The surface covered by this nanobody was largely helical, with small aliphatic side chains lying among acidic and basic ones. It belonged to a substrate-binding subunit of the HI0074 nucleotidyltransferase family from Rhodothermus marinus. All structures and outcomes below came from computation, and no affinity was measured.

Target: MELNRVQERLAVARRAVRTLQAVLQVQPVTDIVRDAAIQRFEYSFETTWKAAQHFLRVFEAIEAASPRQVIRAAFQAGLLDEPEARQALAMLQDRNMTVHTYNEALARTLFARLQDYAALMDRWLQRMETRLNTSFL

Starting nanobody: QVQLQESGGGLVQAGGSLRLSCAASGSTSNIYRMGWYRQAPGKQRELVAVITPRRTFYADSVKGRFTISRDNAKNTVYLQMDSLRPEDTAVYYCNAVDGTLKLEAYWGQGTQVTVSS

A model of the two together, with the target as the first chain:
Amino acid sequence: MELNRVQERLAVARRAVRTLQAVLQVQPVTDIVRDAAIQRFEYSFETTWKAAQHFLRVFEAIEAASPRQVIRAAFQAGLLDEPEARQALAMLQDRNMTVHTYNEALARTLFARLQDYAALMDRWLQRMETRLNTSFL
Amino acid sequence: QVQLQESGGGLVQAGGSLRLSCAASGSTSNIYRMGWYRQAPGKQRELVAVITPRRTFYADSVKGRFTISRDNAKNTVYLQMDSLRPEDTAVYYCNAVDGTLKLEAYWGQGTQVTVSS
């Protein structure tokens, strides 16, 4: 039961990241494409850190109540290395900016970073998926 | 497969107000972004305002004067335009975008807004 719930959360996050990756390939980049990419980034970040939260609780016995705590715990558990954890904290800060202050300048600046953030979330999910699969061989 | 119908345009004196409406019909369940664009004669079409479930956005030229809102039950988006200026004279187009991987955009036929001095 707990394994199935972790797998389901990881699958939701993987689908979200795939939608973000897809929209980042769209040309030309218009205001519509940029807005869609930022929305998909917000959803991808939300689903990824919540999947990680559940993974850490079930497989590492770590309770983490916030995205910042989850990122720190993921580093301690070896799911993120030090540069990746720093990047994930920067990603969290950018995600928080989309909630409180959204304008065209922020949208353009954030859009330029989304390829790197998508790659980070993809790698983070891959490591959780790999650990989950090898833990139950 | 989404049709958009604008209404509420017309002639108004500078300083006046208008409220534009755009009703969406058809396969509307996946529409997540609605907005208004405008095109003045001899100019490129420009974004005016956008509404999504998470936020609203306004062009700098209309910020503080225009308000976008949406009635999800009616699948209708509104643009309340206050303190109108002659520079706001344009055809106003409703736009809707679906949230699917295709990211299809739908456009209305436009409604004329004319602001006289």

Numbering runs sequentially along each chain, without an antibody scheme. Every mutation was in the binder, and each mutant was compared with its parent, the best design up to that point.

## R55Y

Binder R55, in CDR2, formed a salt bridge with target E42, hydrogen-bonded to the T98 backbone and lay against Y102. Relative to the parent, R55Y was predicted to bind worse. No reliable binding arrangement emerged, probably because tyrosine could not supply the charge that paired with E42.

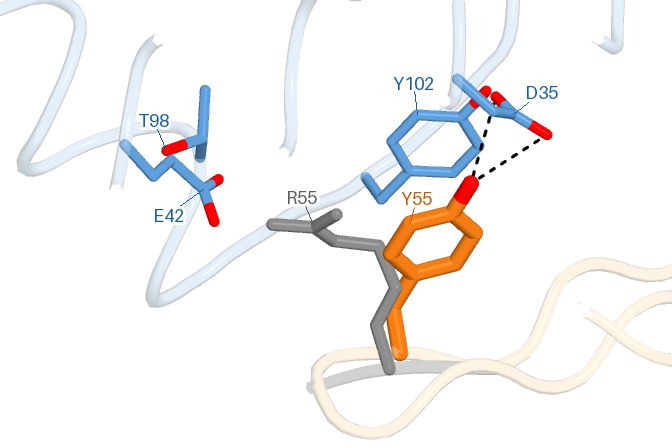
R55Y beside target D35, E42, T98 and Y102, with the old side chain gray, the new one orange and target residues blue. Here and below, any dashes link polar atoms that lie close in one sampled model; the text counts only contacts that most of the models share.

## L101F

In CDR3, L101 rested on target T19. Once L101F was introduced, the predicted interaction remained about the same, and leucine stayed. Phenylalanine reached both T19 and A22, suggesting room for a ring but little reward for it.

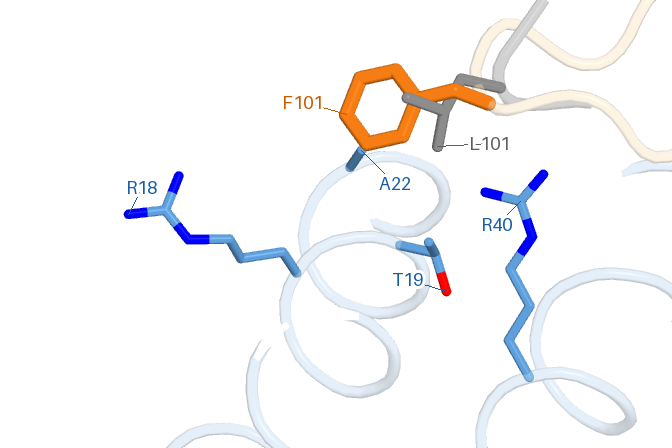
L101F with target R18, T19, A22 and R40.

## R54N

R54 of CDR2 packed against target E42 in a salt bridge, although it also lay near the positive R95. Predicted binding by the R54N mutant trailed that of the parent. The complex could not be modelled with confidence. Pairing with E42 apparently mattered more than relief from the neighbouring like charge.

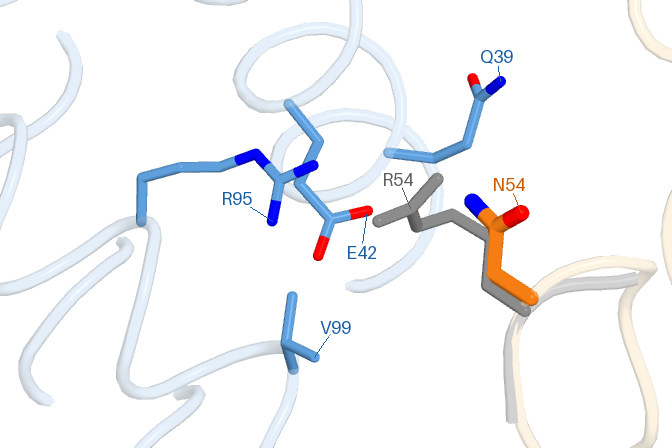
R54N with target Q39, E42, R95 and V99.

## R54T

R54T put a short, branched alcohol in place of the same arginine beside target E42. The computed verdict was an impaired binder. Its placement was again uncertain, and threonine, like asparagine, presumably lacked the reach and charge for this site.

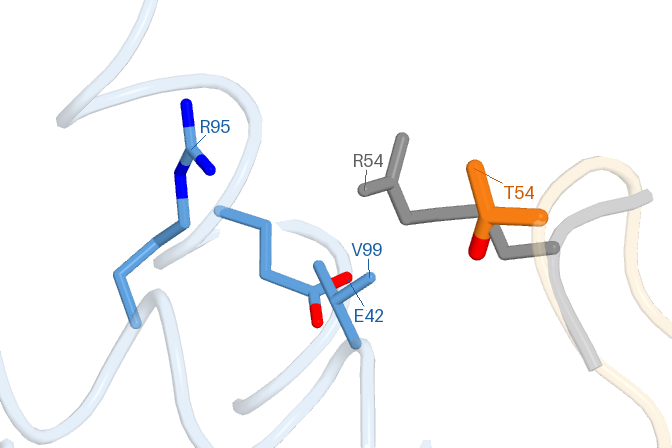
R54T with target E42, R95 and V99.

## L103V

CDR3 residue L103 touched target V33 and A36. L103V was scored as roughly equivalent to the parent in predicted binding and was not kept. Valine retained only A36, so the V33 contact seemed dispensable.

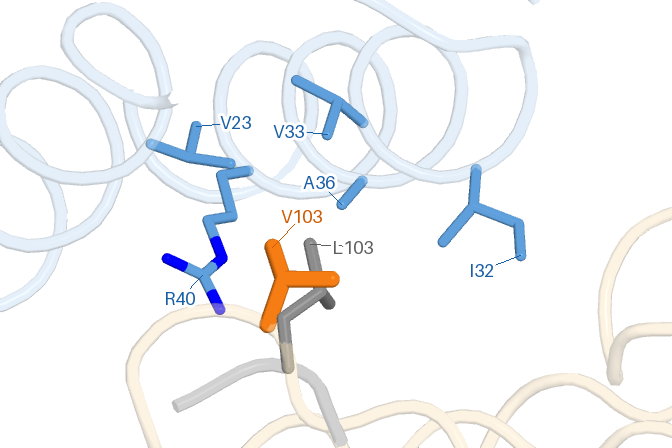
L103V with target V23, I32, V33, A36 and R40.

## L101E

L101E exchanged the leucine on target T19 for a carboxylate. With this change, the modelled interaction weakened. No dependable complex was found. A site that accepted leucine and phenylalanine probably offered too little to repay stripping water from a charge, even with target R40 nearby.

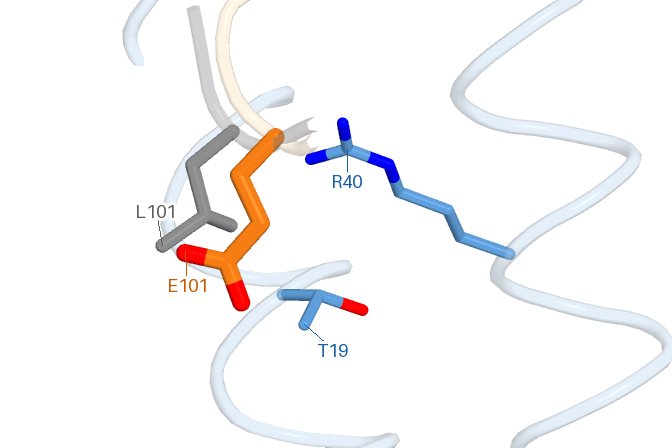
L101E with target T19 and R40.

## F57Q/V97L

F57 in CDR2 lay against target N103 and E104, while V97 in CDR3 touched I32. Expected binding by F57Q/V97L fell below that of the parent. The binder had no well-defined position. Loss of the ring or crowding at I32 could have been responsible, but the mutations were not tested separately.

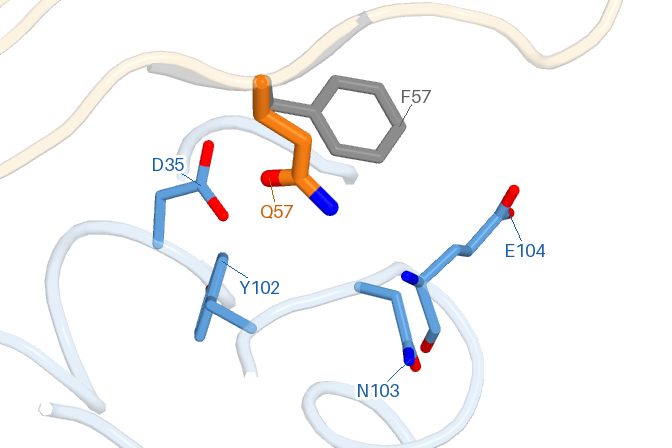
F57Q, laid onto the parent's pose, with target D35, Y102, N103 and E104.

## R55F/L103M

R55F/L103M replaced the arginine engaging target E42, T98 and Y102, together with the leucine on V33 and A36. The prediction marked this mutant as impaired. It yielded no trustworthy arrangement. The result echoed R55Y and was consistent with a need for arginine, leaving the effect of methionine unknown.

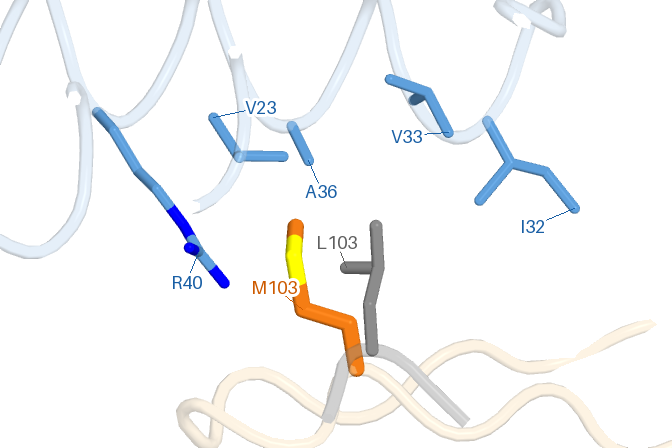
L103M, laid onto the parent's pose, with target V23, I32, V33, A36 and R40.

## R54D/T100E

R54D/T100E reversed the charge facing target E42 and added an acid at CDR3 residue T100, whose backbone hydrogen-bonded to target R40. The computed comparison put it behind the parent. No convincing complex formed in the model. Repulsion between aspartate and E42 was plausible, though T100E may also have contributed.

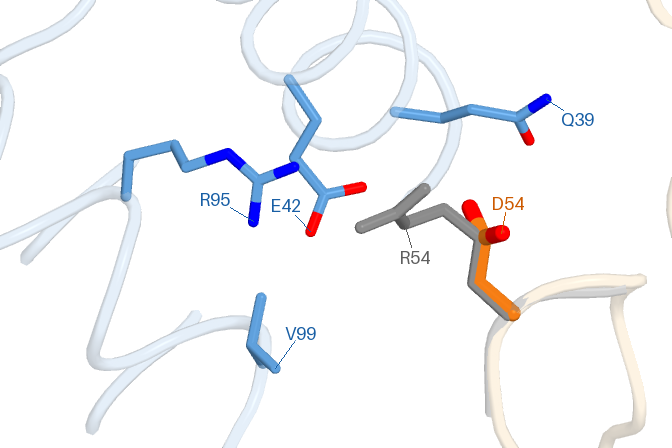
R54D, laid onto the parent's pose, with target Q39, E42, R95 and V99.

## R54G/L101A

R54G/L101A removed the side chain paired with target E42 and trimmed the one touching T19. Once both were in place, the predicted interaction weakened. The binding geometry was unresolved. Loss of R54 had accompanied poorer outcomes before, so the cost of alanine could not be judged.

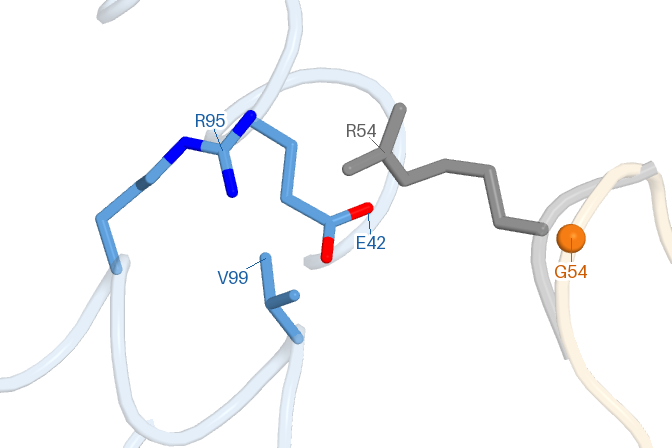
R54G, laid onto the parent's pose, with target E42, R95 and V99.

## G99W

G99 in CDR3 only grazed target R40. Predicted binding by G99W surpassed that of the parent, and this mutant became the new parent.

The indole packed against target A36, Q39 and R40, probably covering surface that glycine had left open. Elsewhere, binder L101 gained contact with A22 and a backbone hydrogen bond to R40, while R54 met Q39 and was no longer close to R95. Binder F57 lost its contact with N103.

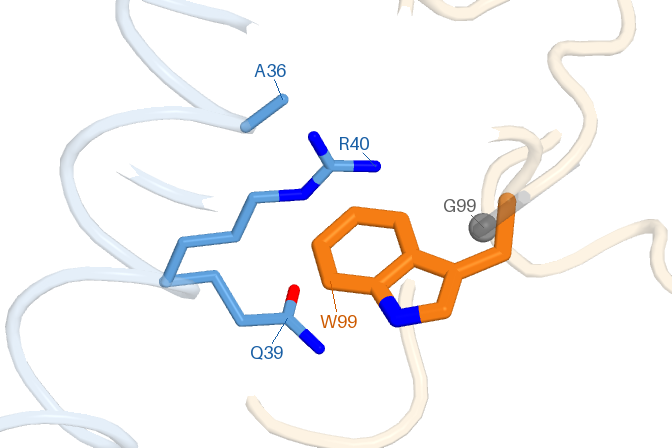
G99W with target A36, Q39 and R40.

## Y32W/F57T

Y32 in CDR1 rested on target Q39, whereas F57 by now had no consistent partner. For Y32W/F57T, the computed verdict was a greatly improved binder, and both mutations joined G99W in the parent.

W32 spread across target D35, A36 and Q39 and hydrogen-bonded to Q39, a fit that suited a broad ring bearing a donor. T57 merely brushed Y102, and binder R54 was again near R95. The contacts pointed toward tryptophan, but neither mutation was isolated, so the gain belonged to the pair.

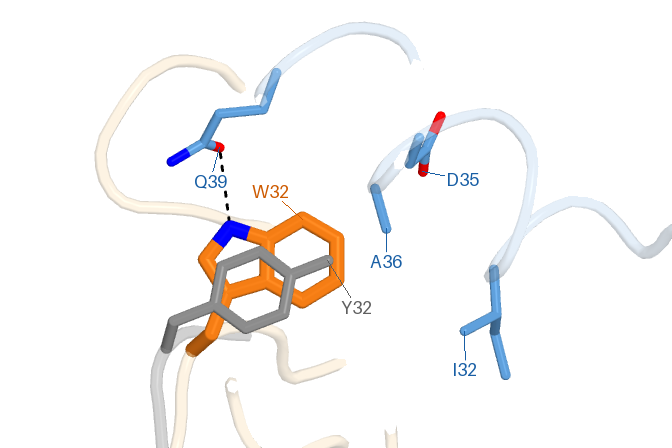
Y32W with target I32, D35, A36 and Q39.

## T100S

T100S removed a methyl group from the residue whose backbone bonded to target R40. Against the parent, predicted binding was better, and serine was carried forward. The hydrogen bond persisted, and binder K102 gained contact with target A22. The unbranched residue may have let CDR3 settle more closely, since its own contacts did not explain the gain.

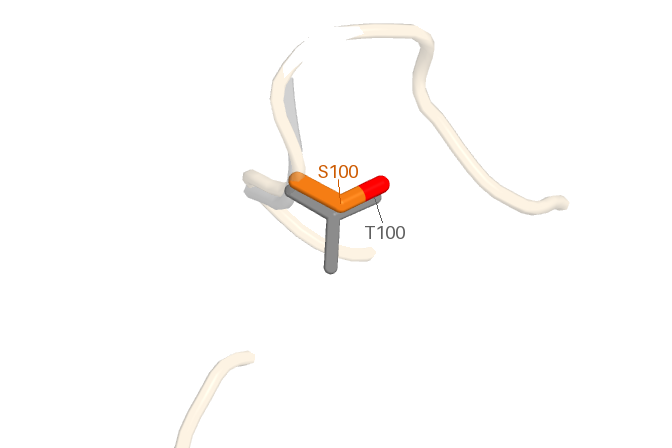
T100S, with no target residue close enough to be drawn.

## L101I

L101 now packed against target T19 and A22, with its backbone hydrogen-bonded to R40. When L101I was introduced, the modelled interaction weakened sharply.

Isoleucine barely reached A22 and R40. Binder K102 lost target A22 and V26, and binder L103 lost V23. Although the two residues are isomers, isoleucine branches next to the backbone, which probably disturbed this whole stretch of the loop.

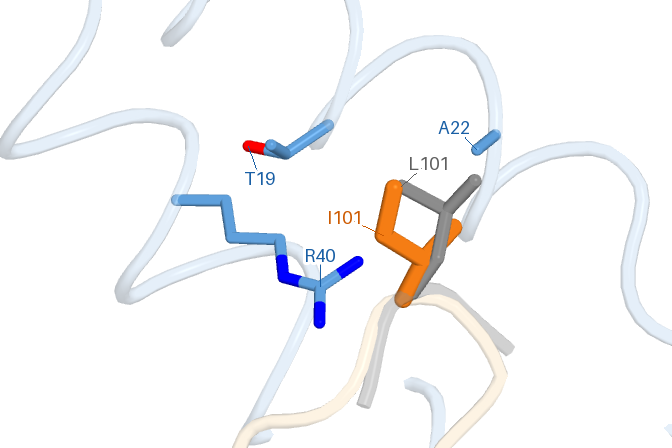
L101I with target T19, A22 and R40.

## R33P

R33 in CDR1 formed salt bridges with target D31 and D35 and lay against I32. Predicted binding by R33P fell far short of the parent's. No credible placement was obtained. Proline removed the charge facing the aspartates and restricted the backbone, and either effect could have been costly.

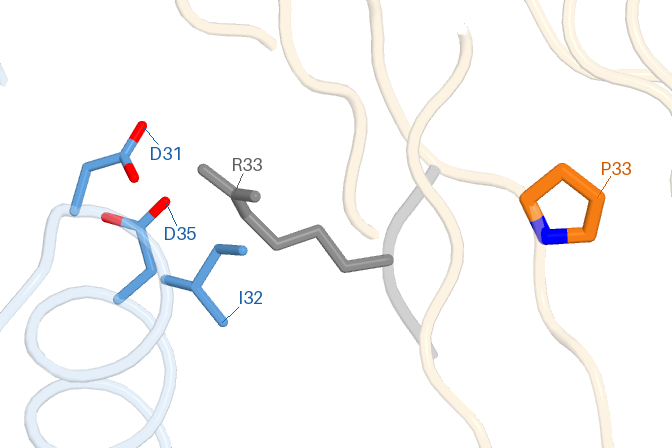
R33P, laid onto the parent's pose, with target D31, I32 and D35.

## L101Y

L101Y placed a phenol where leucine touched target T19 and A22 and bonded through its backbone to R40. The prediction classed it as an impaired binder.

Tyrosine preserved those contacts, but binder K102 lost A22. Phenylalanine had been tolerated in an earlier parent, so either the hydroxyl or a poorer fit for rings in the altered loop might have been responsible.

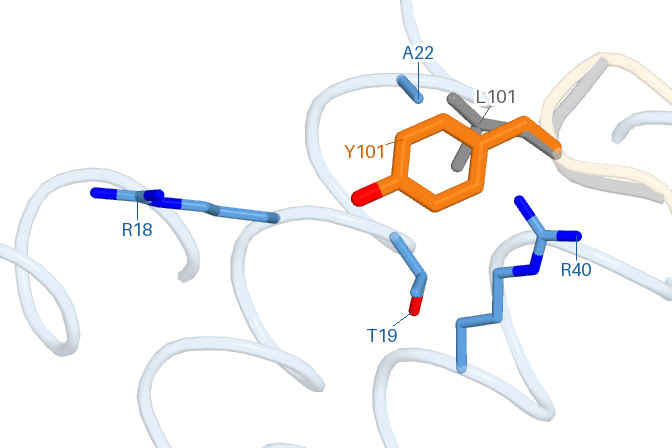
L101Y with target R18, T19, A22 and R40.

## What the target favored

The best design was Y32W/F57T/G99W/T100S, with a confidently modelled interface and far better predicted binding than the starting nanobody.

Final nanobody: QVQLQESGGGLVQAGGSLRLSCAASGSTSNIWRMGWYRQAPGKQRELVAVITPRRTTYADSVKGRFTISRDNAKNTVYLQMDSLRPEDTAVYYCNAVDWSLKLEAYWGQGTQVTVSS

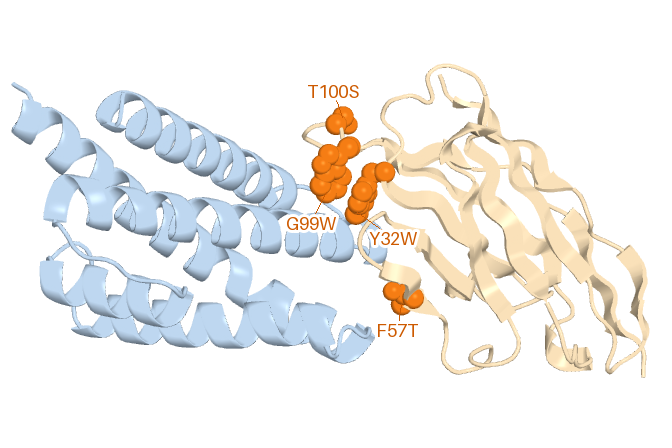
The whole final complex, with the target pale blue, the binder pale orange and side chains differing from the start as orange spheres.

The predictions favored arginines facing the target's acids: binder R33 at D31 and D35, and R54 and R55 at E42. They also favored broad aromatic cover over target A36 and Q39, supplied by W99 and by W32, the latter tested only alongside T57. Binder Y37 and V97 maintained contacts with D31 and I32.

Along CDR3, the preferred arrangement had a small serine at 100 and leucine at 101, both bonding through the backbone to target R40. L101, K102 and L103 together covered target T19, A22, V23, V26 and A36, and valine had been tolerated at 103 in the starting design. The changes to avoid, according to the predictions, were replacing any of the three arginines and putting glutamate, tyrosine or especially isoleucine at 101.